Engineer: A lone phenylalanine, set in a strand, is the only aromatic residue in this site. It belongs to our target, a YgiT-type zinc finger protein from Cupriavidus.

The target sequence is: MSIARIHEGDRSKAICPDCGKVVGTTFVRRDVSVGDSRKRVAENILVAVCDACGEVVAIPSESTAAICEANRDV

The starting binder, a 94-residue minibinder, is: SEEAFKLYYKEVNTQVGLLMEEEGSLSIEILEEVFDLMEEMIRNESEEKFEKLLERKDDVKKELEEKEDEMDEDEYFMFIMEVLRELLREIFLN

The predicted pose of the binder on its target:
């Protein structure tokens, strides 16, 4: 398993607030709307979804950087 | 802001989960990587928020360390995330 980079299909664990426990997760790519207005979309972003309920529960650092950059555009 | 809080919570959730998978367990020394991540992302937001984190960091680390041997791995993961969630709320949501 590569530590330096997360790939689509990789698995991990995270807290799922909806399930109220530690769950298994799968990394997938999604388009993510940013900001209250949802005018901006961060495309093809790695996120982790709960294997039990399908909600996005975790977002790796490379993805949050992209989201923050998209949200900070003037 | 609430958007920043939600995003950074999910980032912390990722890092703790990856460390648990990689190391097989969580300990205060392994959690240093989580605090390093939090410092970096919060410093990029605001010097004021970064200073708030530094004021709270030692107390939070001691709280996590005290409970490390009292819980199984999943319970400790949940405890870590509840403590860090509250810290992030304090920093980002007043």
């Amino acid at each position: 398993m590569s530590i330096a980079r997360i790939h689509e299909g990789d698995r991990s664990k995270a807290i799922c607030p909806d399930c109220g426990k530690v769950v298994g997760t799968t990394f997938v790519r999604r388009d993510v709307s940013v900001g209250d207005s949802r005018k901006r979309v961060a495309e093809n972003i790695l996120v982790a979804v709960c294997d039990a309920c399908g909600e996005v529960v975790a977002i790796p650092s490379e993805s949050t950087a992209a989201i923050c950059e998209a949200n900070r555009d003037v | 802001s609430e958007e920043a809080f939600k995003l950074y919570y999910k980032e912390v959730n990722t890092q703790v989960g990856l460390l648990m998978e990689e190391e097989g367990s969580l300990s205060i020394e392994i959690l240093e990587e989580v605090f390093d991540l939090m410092e970096e992302m919060i410093r990029n937001e605001s010097e004021e928020k970064f200073e708030k984190l530094l004021e709270r960091k030692d107390d939070v680390k001691k709280e996590l360390e005290e409970k490390e041997d009292e819980m199984d791995e999943d319970e400790y993961f949940m405890f870590i995330m509840e403590v860090l969630r509250e810290l992030l709320r304090e920093i980002f949501l007043n």

How do they meet?

Analyst: The binder's first helix runs past that residue, Phe27, and the target's loop from Val57 to Pro60, while its fourth helix covers the target's Ile15 and Val22. Every structure and effect on binding here comes from computation, with no experiment behind it. Each trial makes replacements in the best binder so far, the parent sequence.

Engineer: After glutamate 3 to glutamine and glutamate 45 to isoleucine, does the binder hold the target more or less avidly?

Analyst: Apparently neither; predicted binding is about unchanged. Neither glutamate has a steady target contact. Gln3 only grazes the target's Arg38, and Ile45 reaches nothing. The binder's Leu18 picks up the target's Ile6, to no evident benefit. The parent stays.

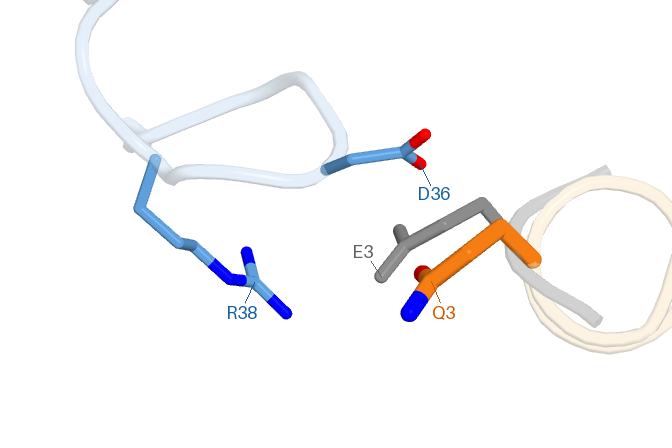
Glutamate 3 to glutamine near the target's Asp36 and Arg38, with the old side chain gray, the new one orange and target residues blue. Only one of the repeated predictions is pictured each time, with dashes for its possible hydrogen bonds; some don't hold up in repeat predictions, and the text doesn't count them.

Engineer: Rank glutamate 21 to aspartate, with leucine 37 to aspartate, against the parent sequence.

Analyst: They look equivalent in the prediction, so the parent stays. The shorter Asp21 hydrogen-bonds to the target's Ser12 where glutamate rests against it, and position 37 loses a faint touch on the target's Ser61. Hydrogen bonds from the binder's Glu11 to Ser61 and Gly17 to Ser12 disappear, perhaps offsetting the new one.

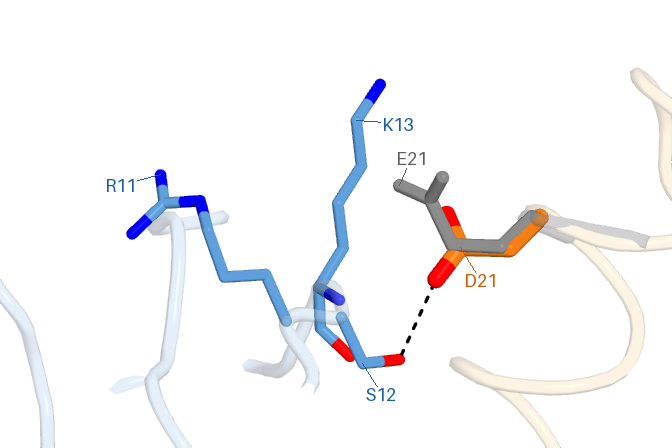
Glutamate 21 to aspartate beside the target's Arg11, Ser12 and Lys13.

Engineer: Are lysine 10 to glycine, glutamate 11 to isoleucine, glutamate 22 to lysine and phenylalanine 77 to leucine likely to strengthen binding?

Analyst: No, they are predicted to weaken it greatly, and no reliable complex emerges. In the parent, Lys10 lies along the target's Val57, Ala58 and Ile59, Glu11 hydrogen-bonds to its Ser61 and Thr64, and Phe77 covers its Lys13 to Ile15 and Val22. Glycine can loosen a helix and isoleucine cannot make those bonds, but the blame cannot be divided.

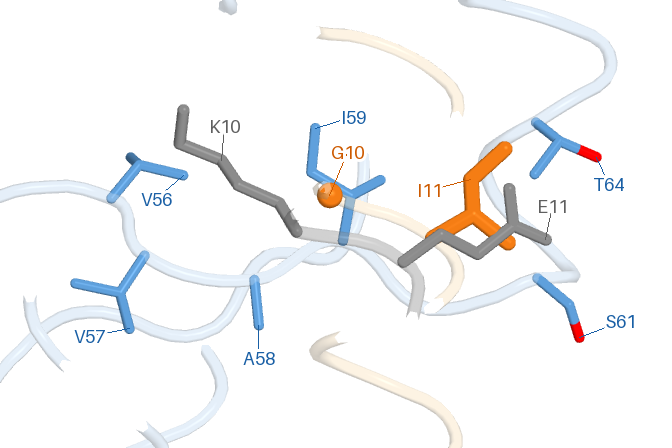
Glutamate 11 to isoleucine and lysine 10 to glycine, with the target's Val57, Ile59, Ser61 and Thr64.

Engineer: Is binding more or less avid after leucine 7 to phenylalanine, glutamate 11 to glutamine, leucine 18 to glutamate and glutamate 22 to lysine?

Analyst: Far less avid, the model suggests, again with no dependable placement. The parent's Leu7 sits on the target's Thr64, and its Leu18 on the target's Phe27. A charge against that ring could be costly, as could extra bulk at 7. This trial and the previous one also share Lys22 and the loss of Glu11. Both variants are dropped.

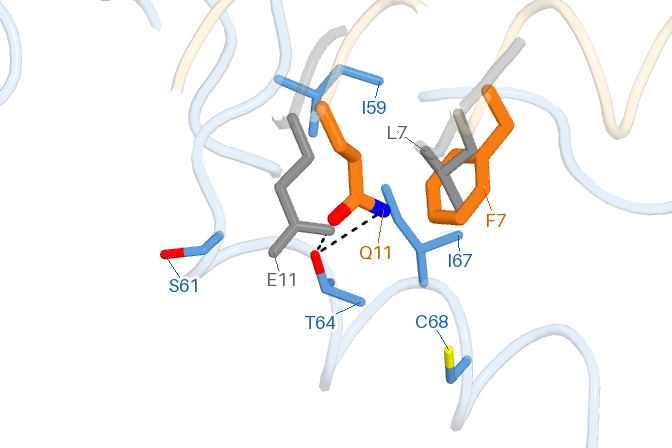
Glutamate 11 to glutamine and leucine 7 to phenylalanine near the target's Ser61, Thr64 and Ile67.

Engineer: Which binds more strongly, the parent or a variant with glutamate 3 to phenylalanine and threonine 14 to alanine?

Analyst: The variant is predicted to be stronger and becomes the parent sequence. Where glutamate makes no steady contact, Phe3 nestles against the target's Val34, Gly35 and Ile67, and its backbone hydrogen-bonds to the target's Asp36. Ala14 gives up threonine's contacts with the target's Phe27 and Pro60 and its bond to the Ile59 backbone, settling on Ala58 and Ile59. Burying the ring plausibly helps, though alanine, which favors helices, may contribute.

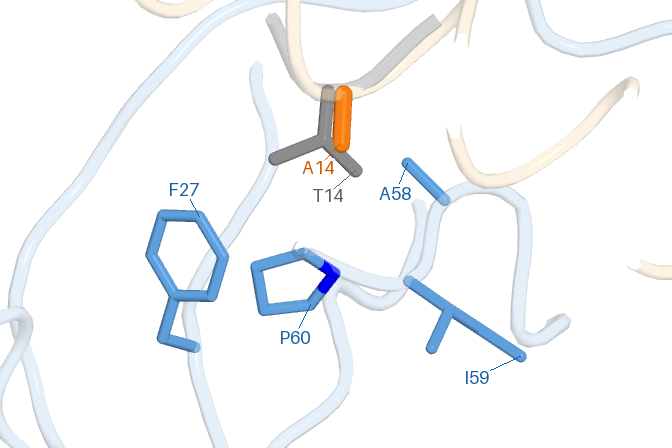
Threonine 14 to alanine among the target's Phe27, Ala58, Ile59 and Pro60.

Engineer: Should asparagine 13 to isoleucine, with methionine 78 to tyrosine, strengthen binding?

Analyst: No, the pair is expected to weaken it and is set aside. Asn13 hydrogen-bonds to the target's backbone at Ile15 and Val57. Isoleucine still touches the target's Ala14 and Ala58 but has no amide for those bonds, a likely cost. Tyr78 keeps the target's Ile15 and Lys21 but loses Val22. A new salt bridge from the binder's Asp74 to the target's Lys13 does not compensate.

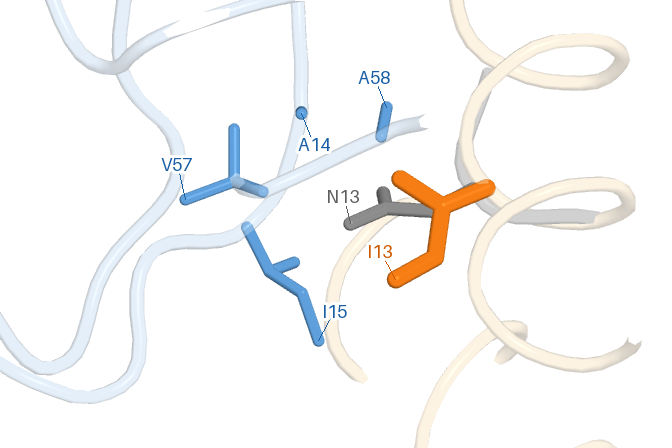
Asparagine 13 to isoleucine beside the target's Ala14, Ile15, Val57 and Ala58.

Engineer: What happens to binding after serine 1 to alanine, lysine 10 to alanine, alanine 14 to asparagine and methionine 81 to alanine?

Analyst: It is predicted to weaken, so the parent stays. Ala10 keeps the backbone hydrogen bond to the target's Ile59 but no longer reaches Val57, and Ala81 offers the target's Ile15 less surface than methionine. Ala1 gains a backbone bond to the target's Asp36, while Asn14 adds its Phe27 and Pro60. Trimming two long side chains may cost more than these gains return, or a polar amide may sit poorly at 14.

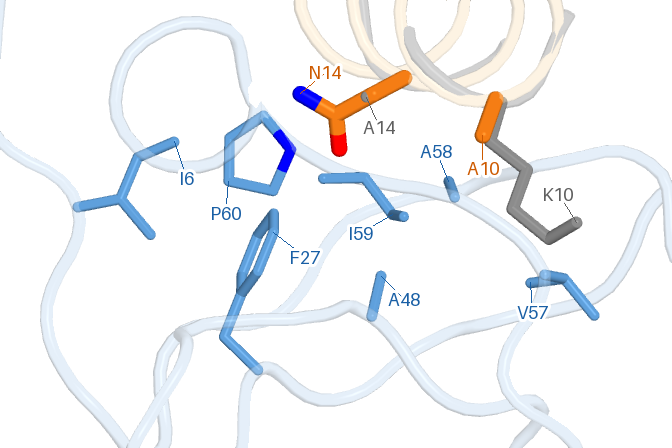
Lysine 10 to alanine and alanine 14 to asparagine, with the target's Phe27 and Val57 to Pro60.

Engineer: How does a variant with alanine 14 to serine, methionine 20 to alanine, asparagine 44 to serine and phenylalanine 77 to methionine rank?

Analyst: About level in predicted binding, and the parent is kept. Ser14 touches the same target residues as alanine, and Met77 the same as phenylalanine, suggesting that a flexible hydrophobic chain can stand in for the ring. Position 20 still just brushes the target's Lys13, and 44 has no steady contact. A few contacts elsewhere lapse, including the binder's Gly17 bond to the target's Ser12.

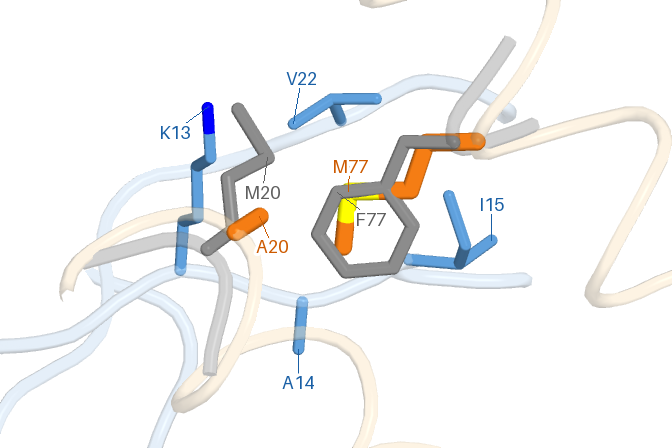
Phenylalanine 77 to methionine and methionine 20 to alanine near the target's Lys13, Ala14, Ile15 and Val22.

Engineer: Are tyrosine 9 to isoleucine, lysine 10 to tryptophan, asparagine 13 to leucine and alanine 14 to leucine likely to tighten binding?

Analyst: No, predicted binding falls sharply, with no trustworthy arrangement, and the parent stays. Its Tyr9 only skims the target's Ile15 and Pro17, but 10, 13 and 14 all lie against the target's Ala58. Larger side chains may crowd that loop, and leucine cannot supply the hydrogen bonds of Asn13.

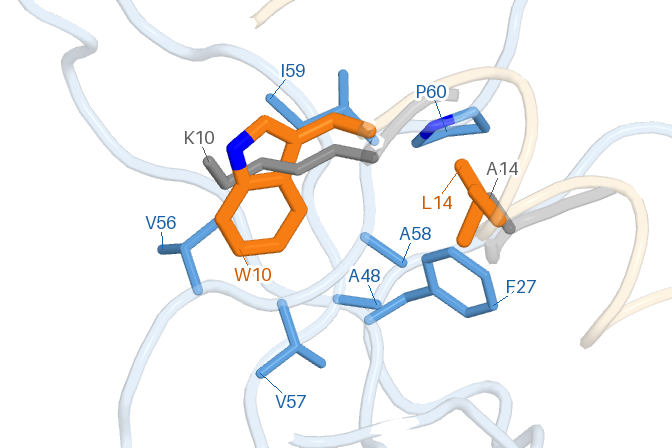
Lysine 10 to tryptophan and alanine 14 to leucine, laid onto the parent's pose beside the target's Phe27 and Val56 to Pro60.

Engineer: After lysine 62 to arginine and leucine 64 to phenylalanine, is binding more or less avid?

Analyst: Neither, by the prediction. Both are in the binder's third helix, without steady target contact before or after, so the parent stands.

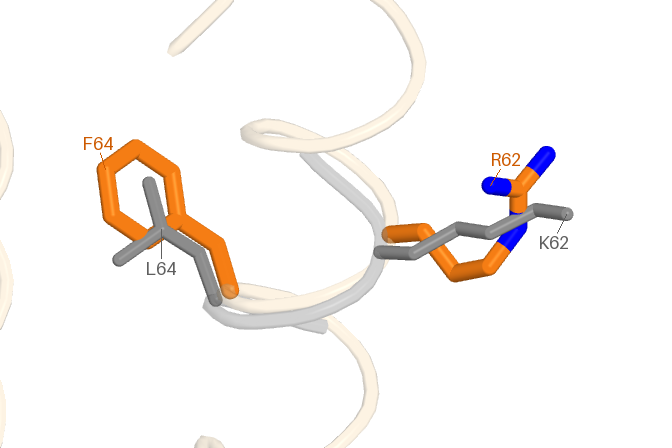
Lysine 62 to arginine and leucine 64 to phenylalanine, with no target residue close enough to draw.

Engineer: Rank lysine 10 to phenylalanine, with phenylalanine 77 to tryptophan, against the parent sequence.

Analyst: The parent is predicted to bind more strongly and stays. Phe10 keeps lysine's contacts, but Trp77 loses the target's Ala14. The binder's Asn13 also stops nestling against the target's Ala14 and Ile15, and its Gly17 loses the bond to Ser12. The larger ring at 77 may be wedging the surfaces apart, though Phe10 could share the blame.

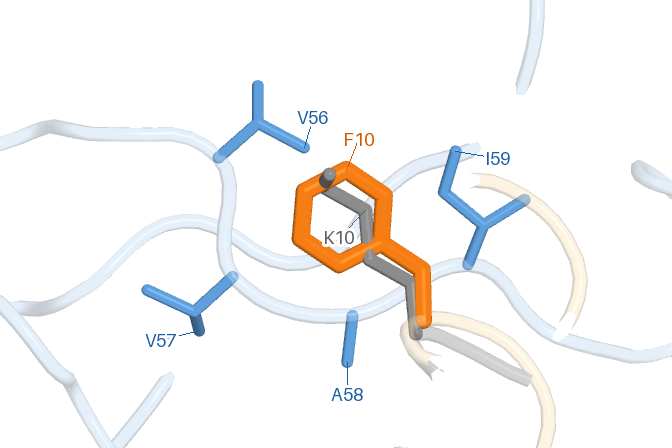
Lysine 10 to phenylalanine along the target's Val56, Val57, Ala58 and Ile59.

Engineer: Are glutamate 2 to lysine, glutamine 15 to asparagine, methionine 20 to alanine and glutamate 65 to lysine likely to strengthen binding?

Analyst: Yes, the model favors them, and all four enter the parent sequence. Asn15 hydrogen-bonds to the target's Ser61, where the longer glutamine has no steady contact, and the binder's Phe3 gains the target's Asn71. Positions 2 and 20 still only graze the target's Asp36 and Lys13, and 65 stays clear. The new bond is a plausible cause, as is a positive charge near Asp36, but neither is tested alone.

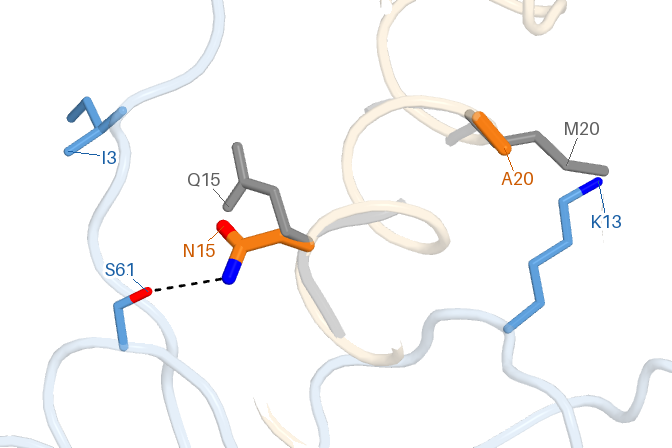
Glutamine 15 to asparagine and methionine 20 to alanine, with the target's Ile3, Lys13 and Ser61.

Engineer: Does the binder hold on more or less avidly after lysine 2 to arginine, leucine 7 to alanine, alanine 20 to histidine and phenylalanine 77 to leucine?

Analyst: Much less avidly in the prediction, so these are discarded. Ala7 loses leucine's hold on the target's Thr64 and Ile67. Leu77 keeps the target's Ile15 and Val22 but misses Lys13 and Ala14, which both phenylalanine and methionine reach. Arg2 and His20 remain marginal, so lost packing on the two helices seems the likeliest reason.

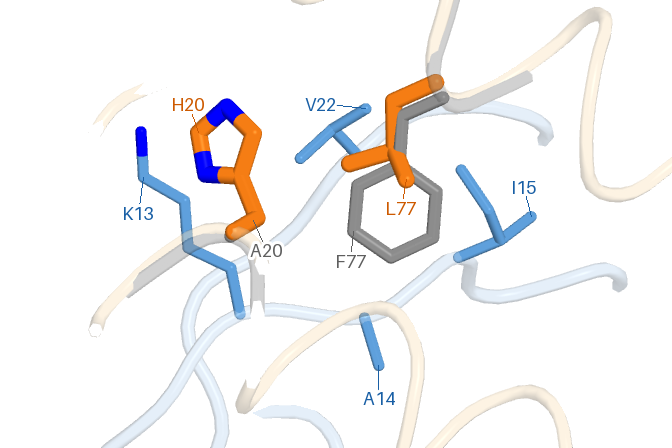
Phenylalanine 77 to leucine and alanine 20 to histidine beside the target's Lys13, Ala14, Ile15 and Val22.

Engineer: Which is stronger, the parent or a variant with alanine 20 to tyrosine, glutamate 40 to aspartate, isoleucine 42 to methionine and glutamate 48 to aspartate?

Analyst: The variant appears stronger in the model and becomes the parent sequence. Tyr20 lies against the target's Lys13, which alanine hardly reaches, and the binder's Glu21 now forms a salt bridge with that lysine. An aromatic face suits lysine's long hydrocarbon stem. The other three replacements make no steady contact, so tyrosine is the probable contributor, though it is not isolated.

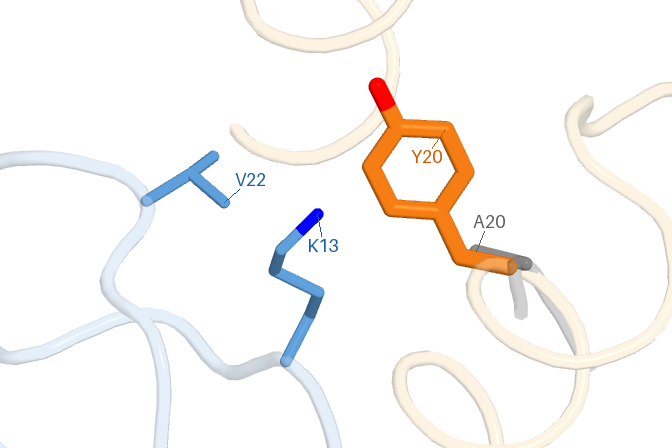
Alanine 20 to tyrosine near the target's Lys13 and Val22.

Engineer: Should serine 27 to threonine, with aspartate 59 to glutamate, strengthen binding?

Analyst: No, the predicted effect is about neutral. These conservative replacements, in a binder loop and its third helix, have no steady target contact either way. The parent stays.

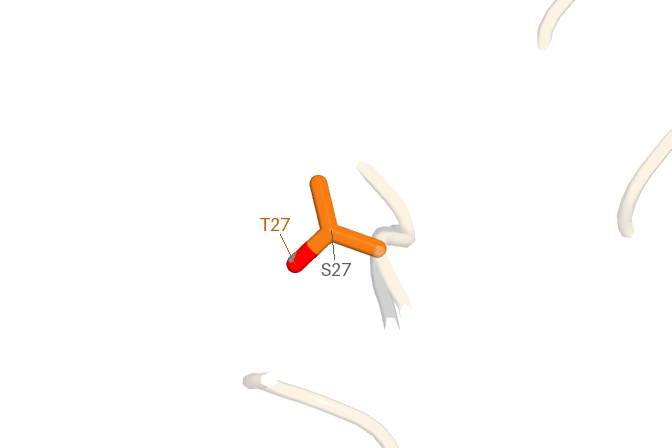
Serine 27 to threonine, with no target residue close enough to draw.

Engineer: After glutamate 11 to phenylalanine and asparagine 13 to tryptophan, is binding more or less avid?

Analyst: Far less avid, according to the prediction, and no convincing complex forms. Glu11 bonds to the target's Ser61 and Thr64, and Asn13 to its backbone at Ile15 and Val57. Bulky rings probably cannot reproduce those bonds and may not fit. The parent is retained.

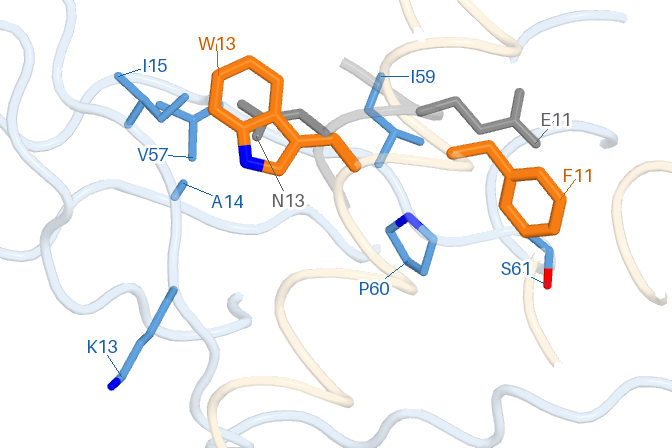
Asparagine 13 to tryptophan and glutamate 11 to phenylalanine, with the target's Ile15, Val57, Ile59 and Ser61.

Engineer: Which design is best overall?

Analyst: The one that acquires Tyr20, carrying forward Lys2, Phe3, Ala14, Asn15, Asp40, Met42, Asp48 and Lys65. Its modelled interface is confident, and its predicted binding is far better than at the start.

Its sequence is: SKFAFKLYYKEVNANVGLLYEEEGSLSIEILEEVFDLMEDMMRNESEDKFEKLLERKDDVKKELKEKEDEMDEDEYFMFIMEVLRELLREIFLN

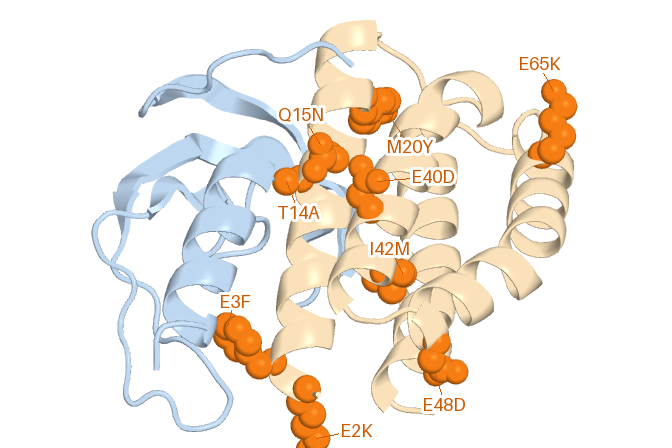
The whole final complex, with the target pale blue, the binder pale orange and side chains that differ from the start as orange spheres.

Engineer: What does this target want from a binder?

Analyst: The predictions favor a first helix with hydrophobic ends and a polar middle. The binder's Phe3 and Leu7 cover the target's Val34, Thr64 and Ile67, and its Leu18 covers Phe27. Between them, Lys10 lines the target's Val57 to Ile59, Glu11 and Asn15 bond to Ser61, and Asn13 bonds to the target's backbone. Binder position 14 does well small, and Tyr20 with Glu21 suits the target's Lys13. On the fourth helix, phenylalanine or methionine at 77, with methionines at 78 and 81, covers the target's Ile15.

They disfavor shrinking Leu7, and leucine or tryptophan at 77. Every variant replacing Lys10, Glu11 or Asn13 also fares worse, though always with other replacements present, and changes confined to positions away from the target offer no predicted gain.